# Nanobody substitutions against an Actinomadura DUF7674 domain-containing protein

Target: MQEIGDVDALKERLWHEFPEARAGIEELERREREFFLEYGEALFVGVYDYISEIFWWEVFEPALRRGDDGLIDRCARFVEVLLGSSSELIREAVDIRVVSHLERWPVVLGFAGPRLHAKLVP

Starting nanobody, numbered sequentially along the chain: QVQLVESGGGSVQAGGSLRLSCVASGDTSSINVMGWFRQAPGKEREGVAALNTGSGATYYADSVKGRFTVSLDNAKNTVYLQMNSLKPEDTALYYCAADVYGAFPSLNRGSYDYWGQGTQVTVSA

Predicted complex (target, then binder):
């Protein structure tokens, strides 16, 4: 499974693997352009923004709420990839913005790979 | 550690105005984004407005756009929410929140690390 090592790789993988995320990604990029036009400086969408705003709030949380087991499985596999990233920033962001929520969702244990399982059952 | 204290809530008639304040203390240099949230009885906490503390970039919920303005006084470590043209549906407990990791002004409560205790806003018809 190909490693995700920076924000560009993260954005590309979210776009490719989660059609559900595409509208949200486009909206964040539109806001990025608007901020530059309005304020005259670049405010770039970062790792925390993509993991929290897009992956968790637009994809994984809705999948959990409606019980979409197929999407839950894909999201848990994606978390496994993120937890294995060489980027400390990516590992930190997924831990803080995704794993922290999953204590409320015990169903995820049935989908968890080894890294996620270790976080949920220490 | 960051501590946030809201003030300025109260009761007002529809069409009125209020200005909320949120004073940040502790490790305030770590704060990248300040947000305002609200929670009406029986409802989930929802994002209202947010501001990037460095650039001043803002984002607003559609329901308050054009009526509410978020602003920052860096010298006082204070973020404000100016609320104009208030409606009964704006009645809620209003919370200030701080994001020390992300950069974009987010209306998702899960993007925020520190929270205040809330200040009540009541708008009568």
């Amino acid at each position: 499974m190909q490693e995700i090592g920076d924000v560009d790789a993260l954005k590309e993988r979210l776009w490719h693997e989660f059609p559900e995320a595409r509208a949200g990604i486009e909206e964040l990029e539109r806001r990025e352009r608007e901020f530059f036009l309005e304020y005259g400086e670049a405010l770039f969408v970062g790792v925390y923004d993509y993991i929290s705003e897009i992956f968790w709030w637009e994809v994984f949380e809705p999948a959990l709420r409606r019980g979409d087991d197929g999407l839950i499985d894909r999201c848990a596999r994606f978390v496994e990839v993120l937890l294995g990233s060489s980027s400390e920033l990516i590992r930190e962001a997924v831990d803080i913005r995704v794993v922290s929520h999953l204590e409320r969702w015990p169903v995820v244990l049935g989908f968890a790979g080894p890294r996620l399982h270790a976080k949920l059952v220490p | 550690q960051v501590q946030l204290v809201e003030s300025g809530g109260g009761s007002v008639q529809a069409g009125g105005s209020l200005r909320l304040s949120c004073v940040a203390s502790g490790d305030t240099s770590s704060i990248n984004v300040m947000g305002w949230f609200r929670q009406a009885p029986g409802k989930e906490r929802e994002g209202v407005a947010a501001l990037n503390t460095g650039s001043g970039a803002t984002y607003y919920a559609d329901s308050v756009k054009g009526r509410f303005t978020v602003s920052l006084d860096n010298a006082k470590n204070t973020v404000y929410l100016q609320m104009n043209s208030l409606k009964p549906e704006d009645t809620a407990l209003y919370y200030c929140a701080a994001d020390v990791y992300g950069a974009f002004p987010s209306l998702n409560r899960g993007s925020y690390d520190y929270w205040g205790q809330g200040t009540q806003v009541t708008v009568s018809a």

All structures and binding effects here are predictions from scoring modelled interfaces, not measurements.

## N108Y

What does N108Y do in the nanobody's CDR3 loop? It is predicted to impair binding. N108 hydrogen-bonds to target E53 and rests against target W57. Tyrosine touches E53 but loses both the bond and the W57 contact, which may explain the decline. The starting design remains the template.

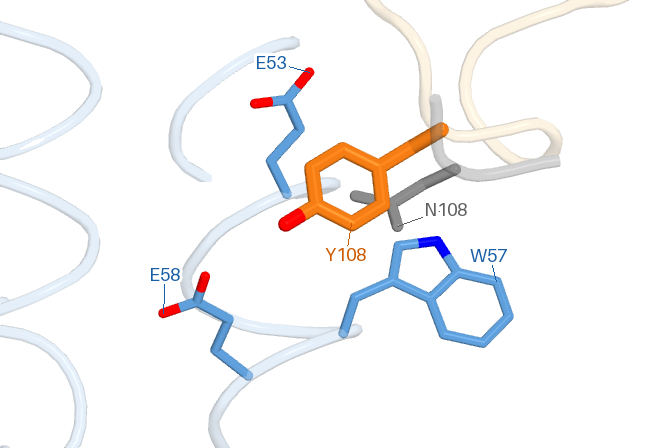
N108Y beside target E53, W57 and E58, with the old side chain gray, the new one orange and target residues blue. These views use one predicted model apiece and draw its polar contacts as dashes; the description keeps to bonds found in a majority of the models.

## A103S/N108D

How does A103S/N108D fare in CDR3? The pair is predicted to bind more weakly. Serine adds a hydrogen bond to the backbone of target F44, but aspartate replaces the bond to target E53 with a nearby like charge. Repulsion is plausible, though neither substitution is isolated.

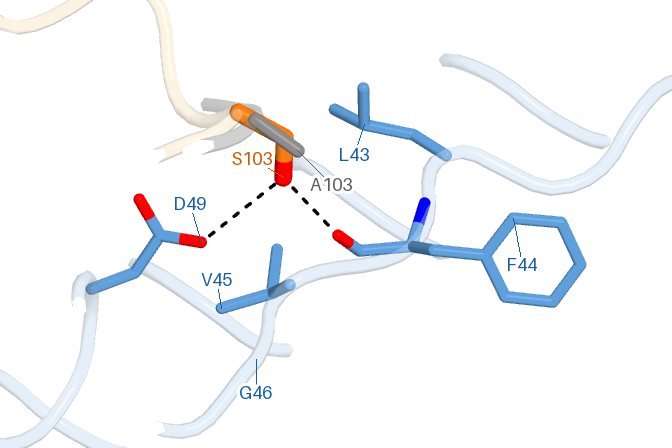
A103S near target L43, F44, V45, G46 and D49.

## F104G/N108Y

What follows from F104G/N108Y? The pair is predicted to destabilize the complex severely. In the template, CDR3's F104 lies among target R31, F35, L43, F44 and their neighbors. With that ring removed and N108 replaced, no reliable bound arrangement emerges.

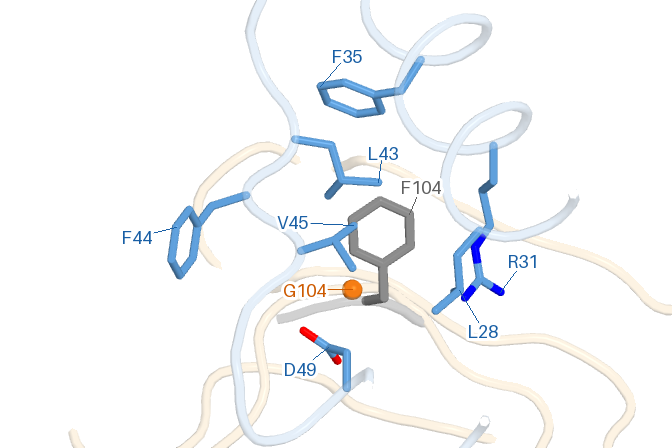
F104G with target L28, R31, F35, L43, F44, V45 and D49.

## F104G

And F104G alone? It is predicted to bind far worse, again with an uncertain placement, so this substitution suffices for a large loss. Glycine probably leaves a partly hydrophobic patch of the target uncovered and makes the loop more flexible.

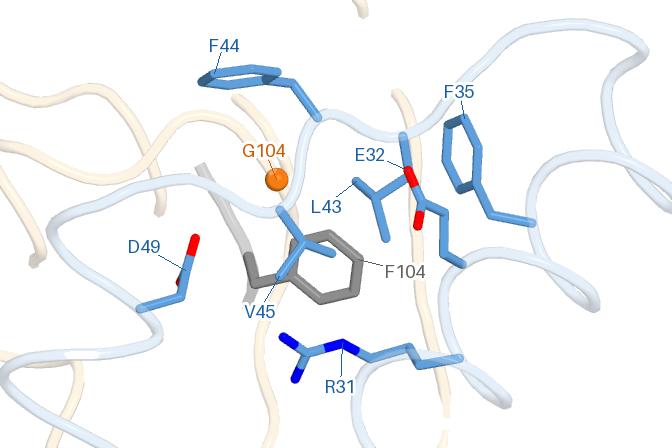
F104G with target R31, E32, F35, L43, F44, V45 and D49.

## P105V/N108K

What is the effect of P105V/N108K in CDR3? Binding is predicted to weaken. Valine keeps proline's backbone hydrogen bond to target R31 but loses its contact with target F35. Lysine stays against target W57 and trades the E53 bond for a salt bridge to target E58, apparently too little compensation.

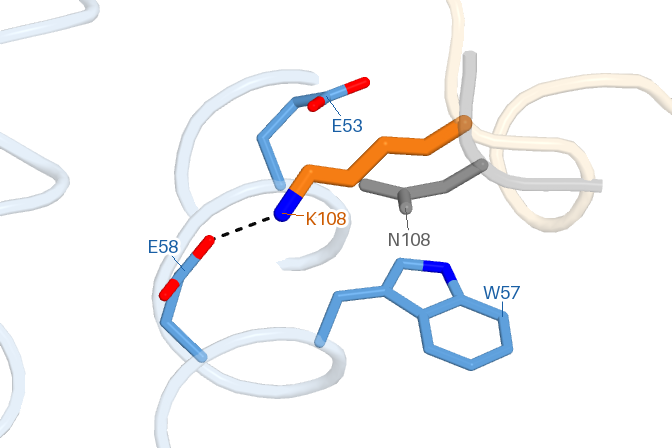
N108K beside target E53, W57 and E58.

## G102T

What happens with G102T? It is predicted to impair binding. This CDR3 glycine only grazes target Y48 and D49, while threonine makes fuller contact with Y48. That gain does not explain the result; the loop may need glycine's backbone freedom.

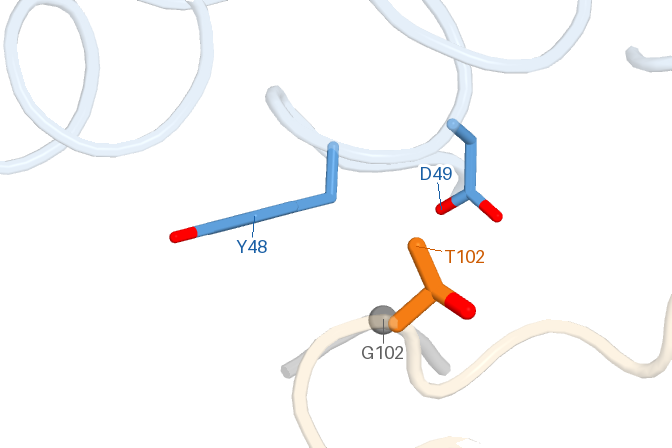
G102T next to target Y48 and D49.

## N108H

How does N108H compare with the template? It is predicted to bind more tightly. Histidine loses the bond to target E53 but stays against W57, where a compact aromatic ring may fit well. Binder F104 also shifts from target L43 and V45 toward E53, so the cause is uncertain. This design becomes the template.

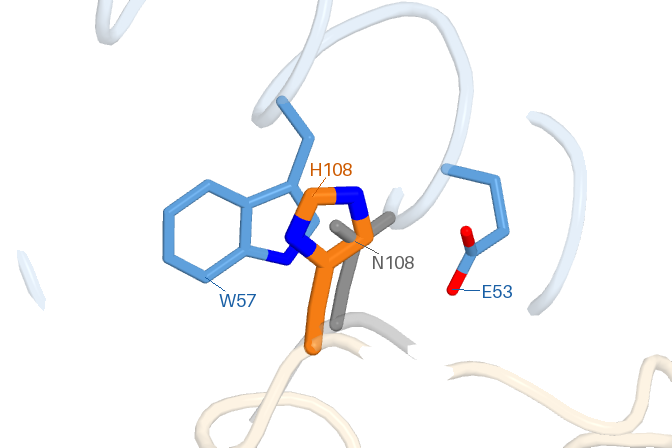
N108H beside target E53 and W57.

## S55M/S106Y

What comes of S55M in CDR2 with S106Y in CDR3? The pair is predicted to bind much more weakly. Methionine settles against target E41, A42 and L43, and tyrosine against target L28, R31, D49 and E53. However, the S106 hydrogen bond to E53 disappears, as do the backbone bonds from binder A103 and F104 to D49. The added bulk may displace the loop.

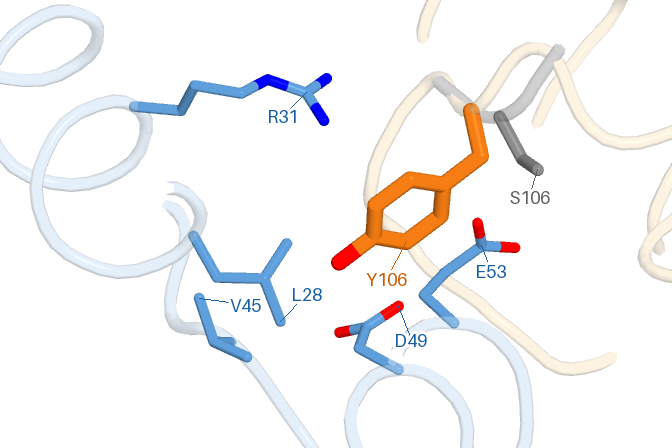
S106Y among target L28, R31, V45, D49 and E53.

## D99E/G110F

How do the CDR3 substitutions D99E/G110F perform? They are predicted to impair binding greatly. Glutamate preserves the salt bridge to target R97, and phenylalanine lies against target W57 and H101, which glycine hardly reaches. These contacts leave the loss unexplained.

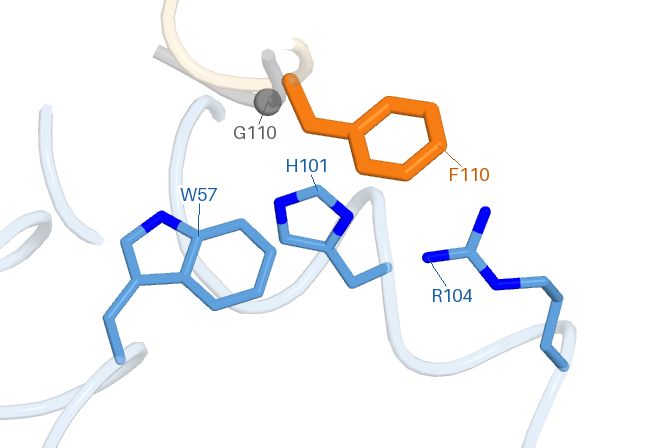
G110F near target W57, H101 and R104.

## A103S/G110D

What does A103S/G110D bring? The pair is predicted to stabilize the complex greatly. Serine keeps alanine's backbone bond to target D49. Where glycine made little contact, D110 nestles against target W56 and H101, hydrogen-bonding to W56 and, through its backbone, to H101. Binder H108 also gains bonds to target E53 and W57. This polar network is a likely reason, although the trial cannot separate the substitutions. Both join the template.

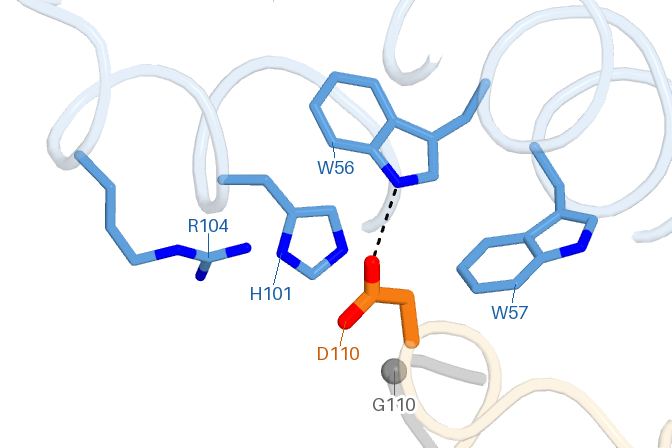
G110D with target W56, W57, H101 and R104.

## G56L/G102F

What about G56L in CDR2 together with G102F? Binding is predicted to be far worse. The template's glycines sit lightly against the target, G56 by Y39 and G102 by Y48 and D49. The variant cannot be placed reliably, so crowding at either position is only a guess.

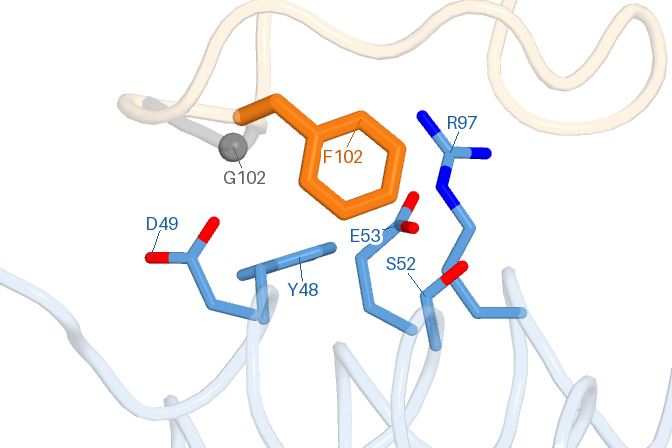
G102F near target Y48, D49, S52, E53 and R97.

## S103N

Where does S103N lead? Predicted binding is essentially unchanged. Asparagine keeps the backbone bond to target D49 and adds a hydrogen bond to the backbone of target F44, while binder F104 moves back toward target L43 and V45. An extra bond need not bring a net gain, and the template keeps serine.

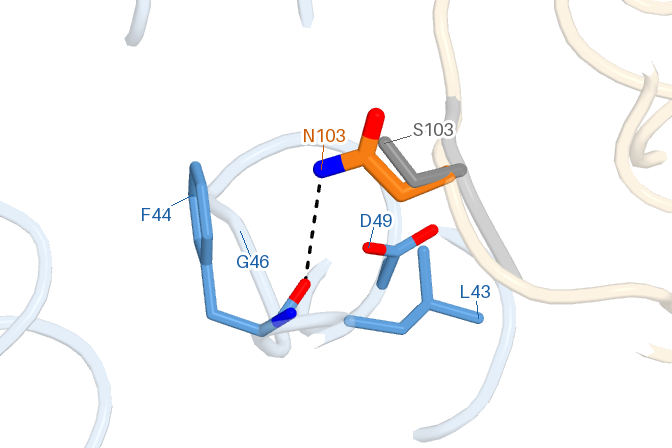
S103N beside target L43, F44, G46 and D49.

## Y101K/D110Y

How does Y101K/D110Y affect the complex? It is predicted to destabilize it sharply. In CDR3, lysine gains a salt bridge to target E92 but gives up tyrosine's contact with target I96. Y110 bonds to target R104, yet the aspartate's bonds to W56 and H101 vanish, along with those of binder H108. The losses seem to outweigh the gains.

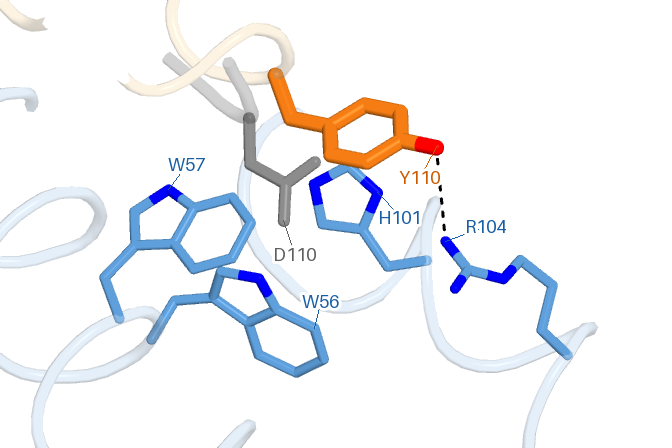
D110Y with target W56, W57, H101 and R104.

## G102V

What does G102V do by itself? It is predicted to bind far more weakly, with no trustworthy model of the complex. Like threonine, valine branches close to the backbone, and it may crowd target Y48 and D49 or strain a turn that glycine allows.

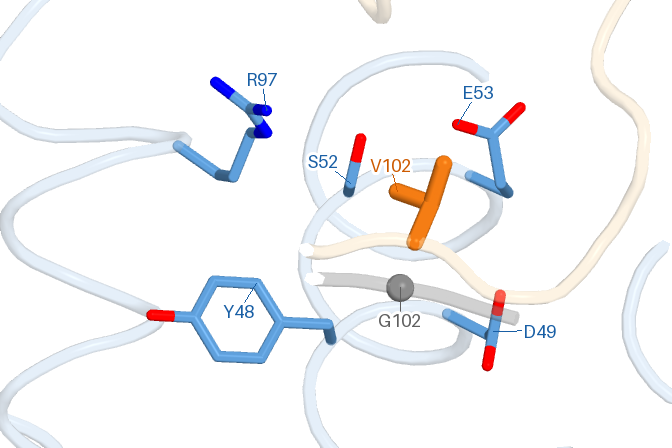
G102V near target Y48, D49, S52, E53 and R97.

## Y101F

What is the result of Y101F? It is predicted to bind about as well as the template. Phenylalanine meets target Y48 and I96 just as tyrosine does, suggesting that the hydroxyl contributes little. The template retains Y101.

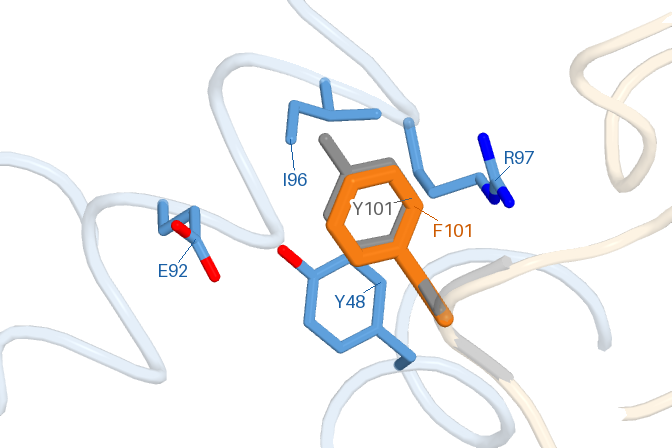
Y101F with target Y48, E92, I96 and R97.

## N52R/F104L

How does N52R in CDR2 work out alongside F104L? Predicted binding hardly shifts. Arginine lies along target F35 and L43, where asparagine only brushes L43. Leucine preserves the ring's contacts with target L28, R31, D49 and E53, and the backbone bond to D49. It may be an adequate replacement, though arginine could mask a cost. Neither is carried forward.

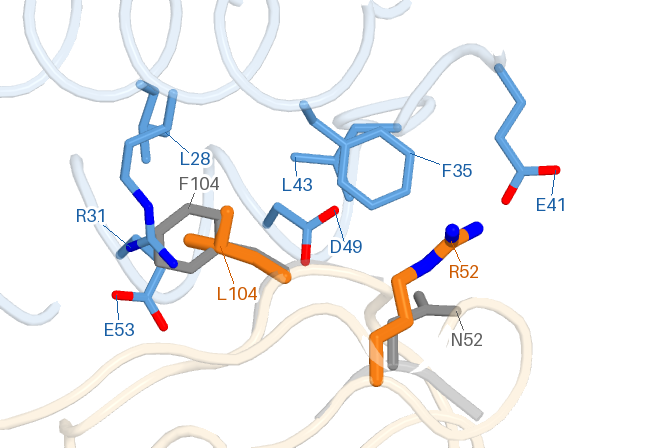
F104L and N52R with target L28, R31, F35, E41, L43, D49 and E53.

## Y101M/G102A

What happens with Y101M/G102A? The pair is predicted to bind much worse. It removes the ring beside target Y48 and I96 and adds a methyl group at position 102. Either could be responsible, and the modelled placement is too doubtful to interpret.

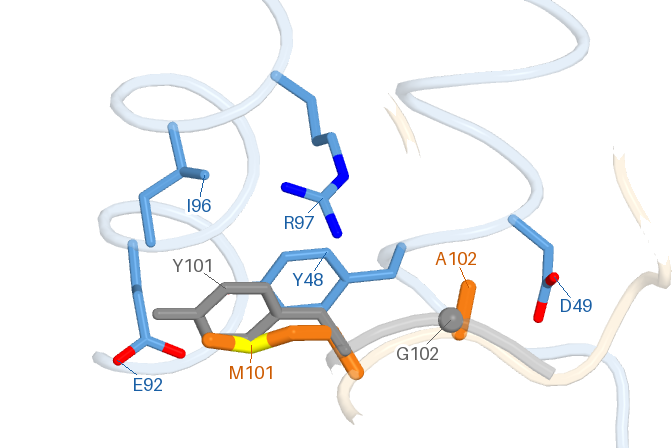
Y101M and G102A with target Y48, D49, E92, I96 and R97.

## The resulting design

The best design overall carries A103S/N108H/G110D. Its interface is modelled with confidence, and it is predicted to bind far more tightly than the starting nanobody.

Its sequence: QVQLVESGGGSVQAGGSLRLSCVASGDTSSINVMGWFRQAPGKEREGVAALNTGSGATYYADSVKGRFTVSLDNAKNTVYLQMNSLKPEDTALYYCAADVYGSFPSLHRDSYDYWGQGTQVTVSA

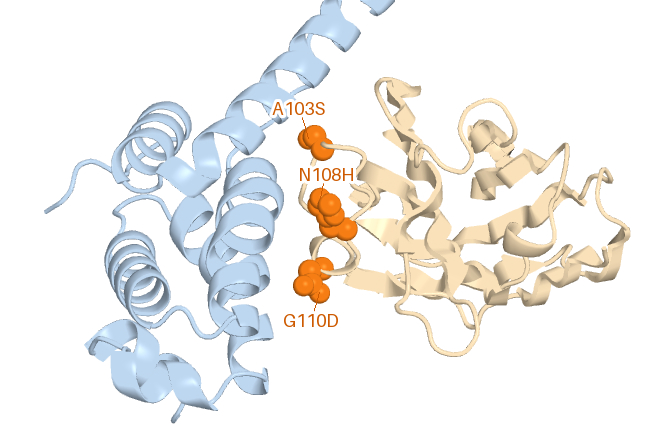
The whole final complex, with the target pale blue, the nanobody pale orange and side chains that differ from the start as orange spheres.

## What the predictions favor

CDR3 carries most of the interface, supported by CDR2 contacts with target F35 and R31. The predictions favor an aromatic ring at binder position 101, against target Y48 and I96, followed by glycine at 102. Position 104 wants a sizeable hydrophobic side chain: phenylalanine, or possibly leucine. Serine and asparagine serve about equally at 103, whose backbone bonds to target D49.

The rest of the loop favors polar partners: S106 and S111 for target E53, H108 for E53 and W57, and D110, introduced with S103, for W56 and H101. Binder D99 and D113 form salt bridges with target R97.

Avoid adding a side chain at 102, removing the one at 104, or placing tyrosine at 108. Acid or lysine at 108 and large aromatics at 106 or 110 also look unfavorable, though they appear only in paired substitutions. Extra contact is a poor guide on this target, especially when it costs existing hydrogen bonds.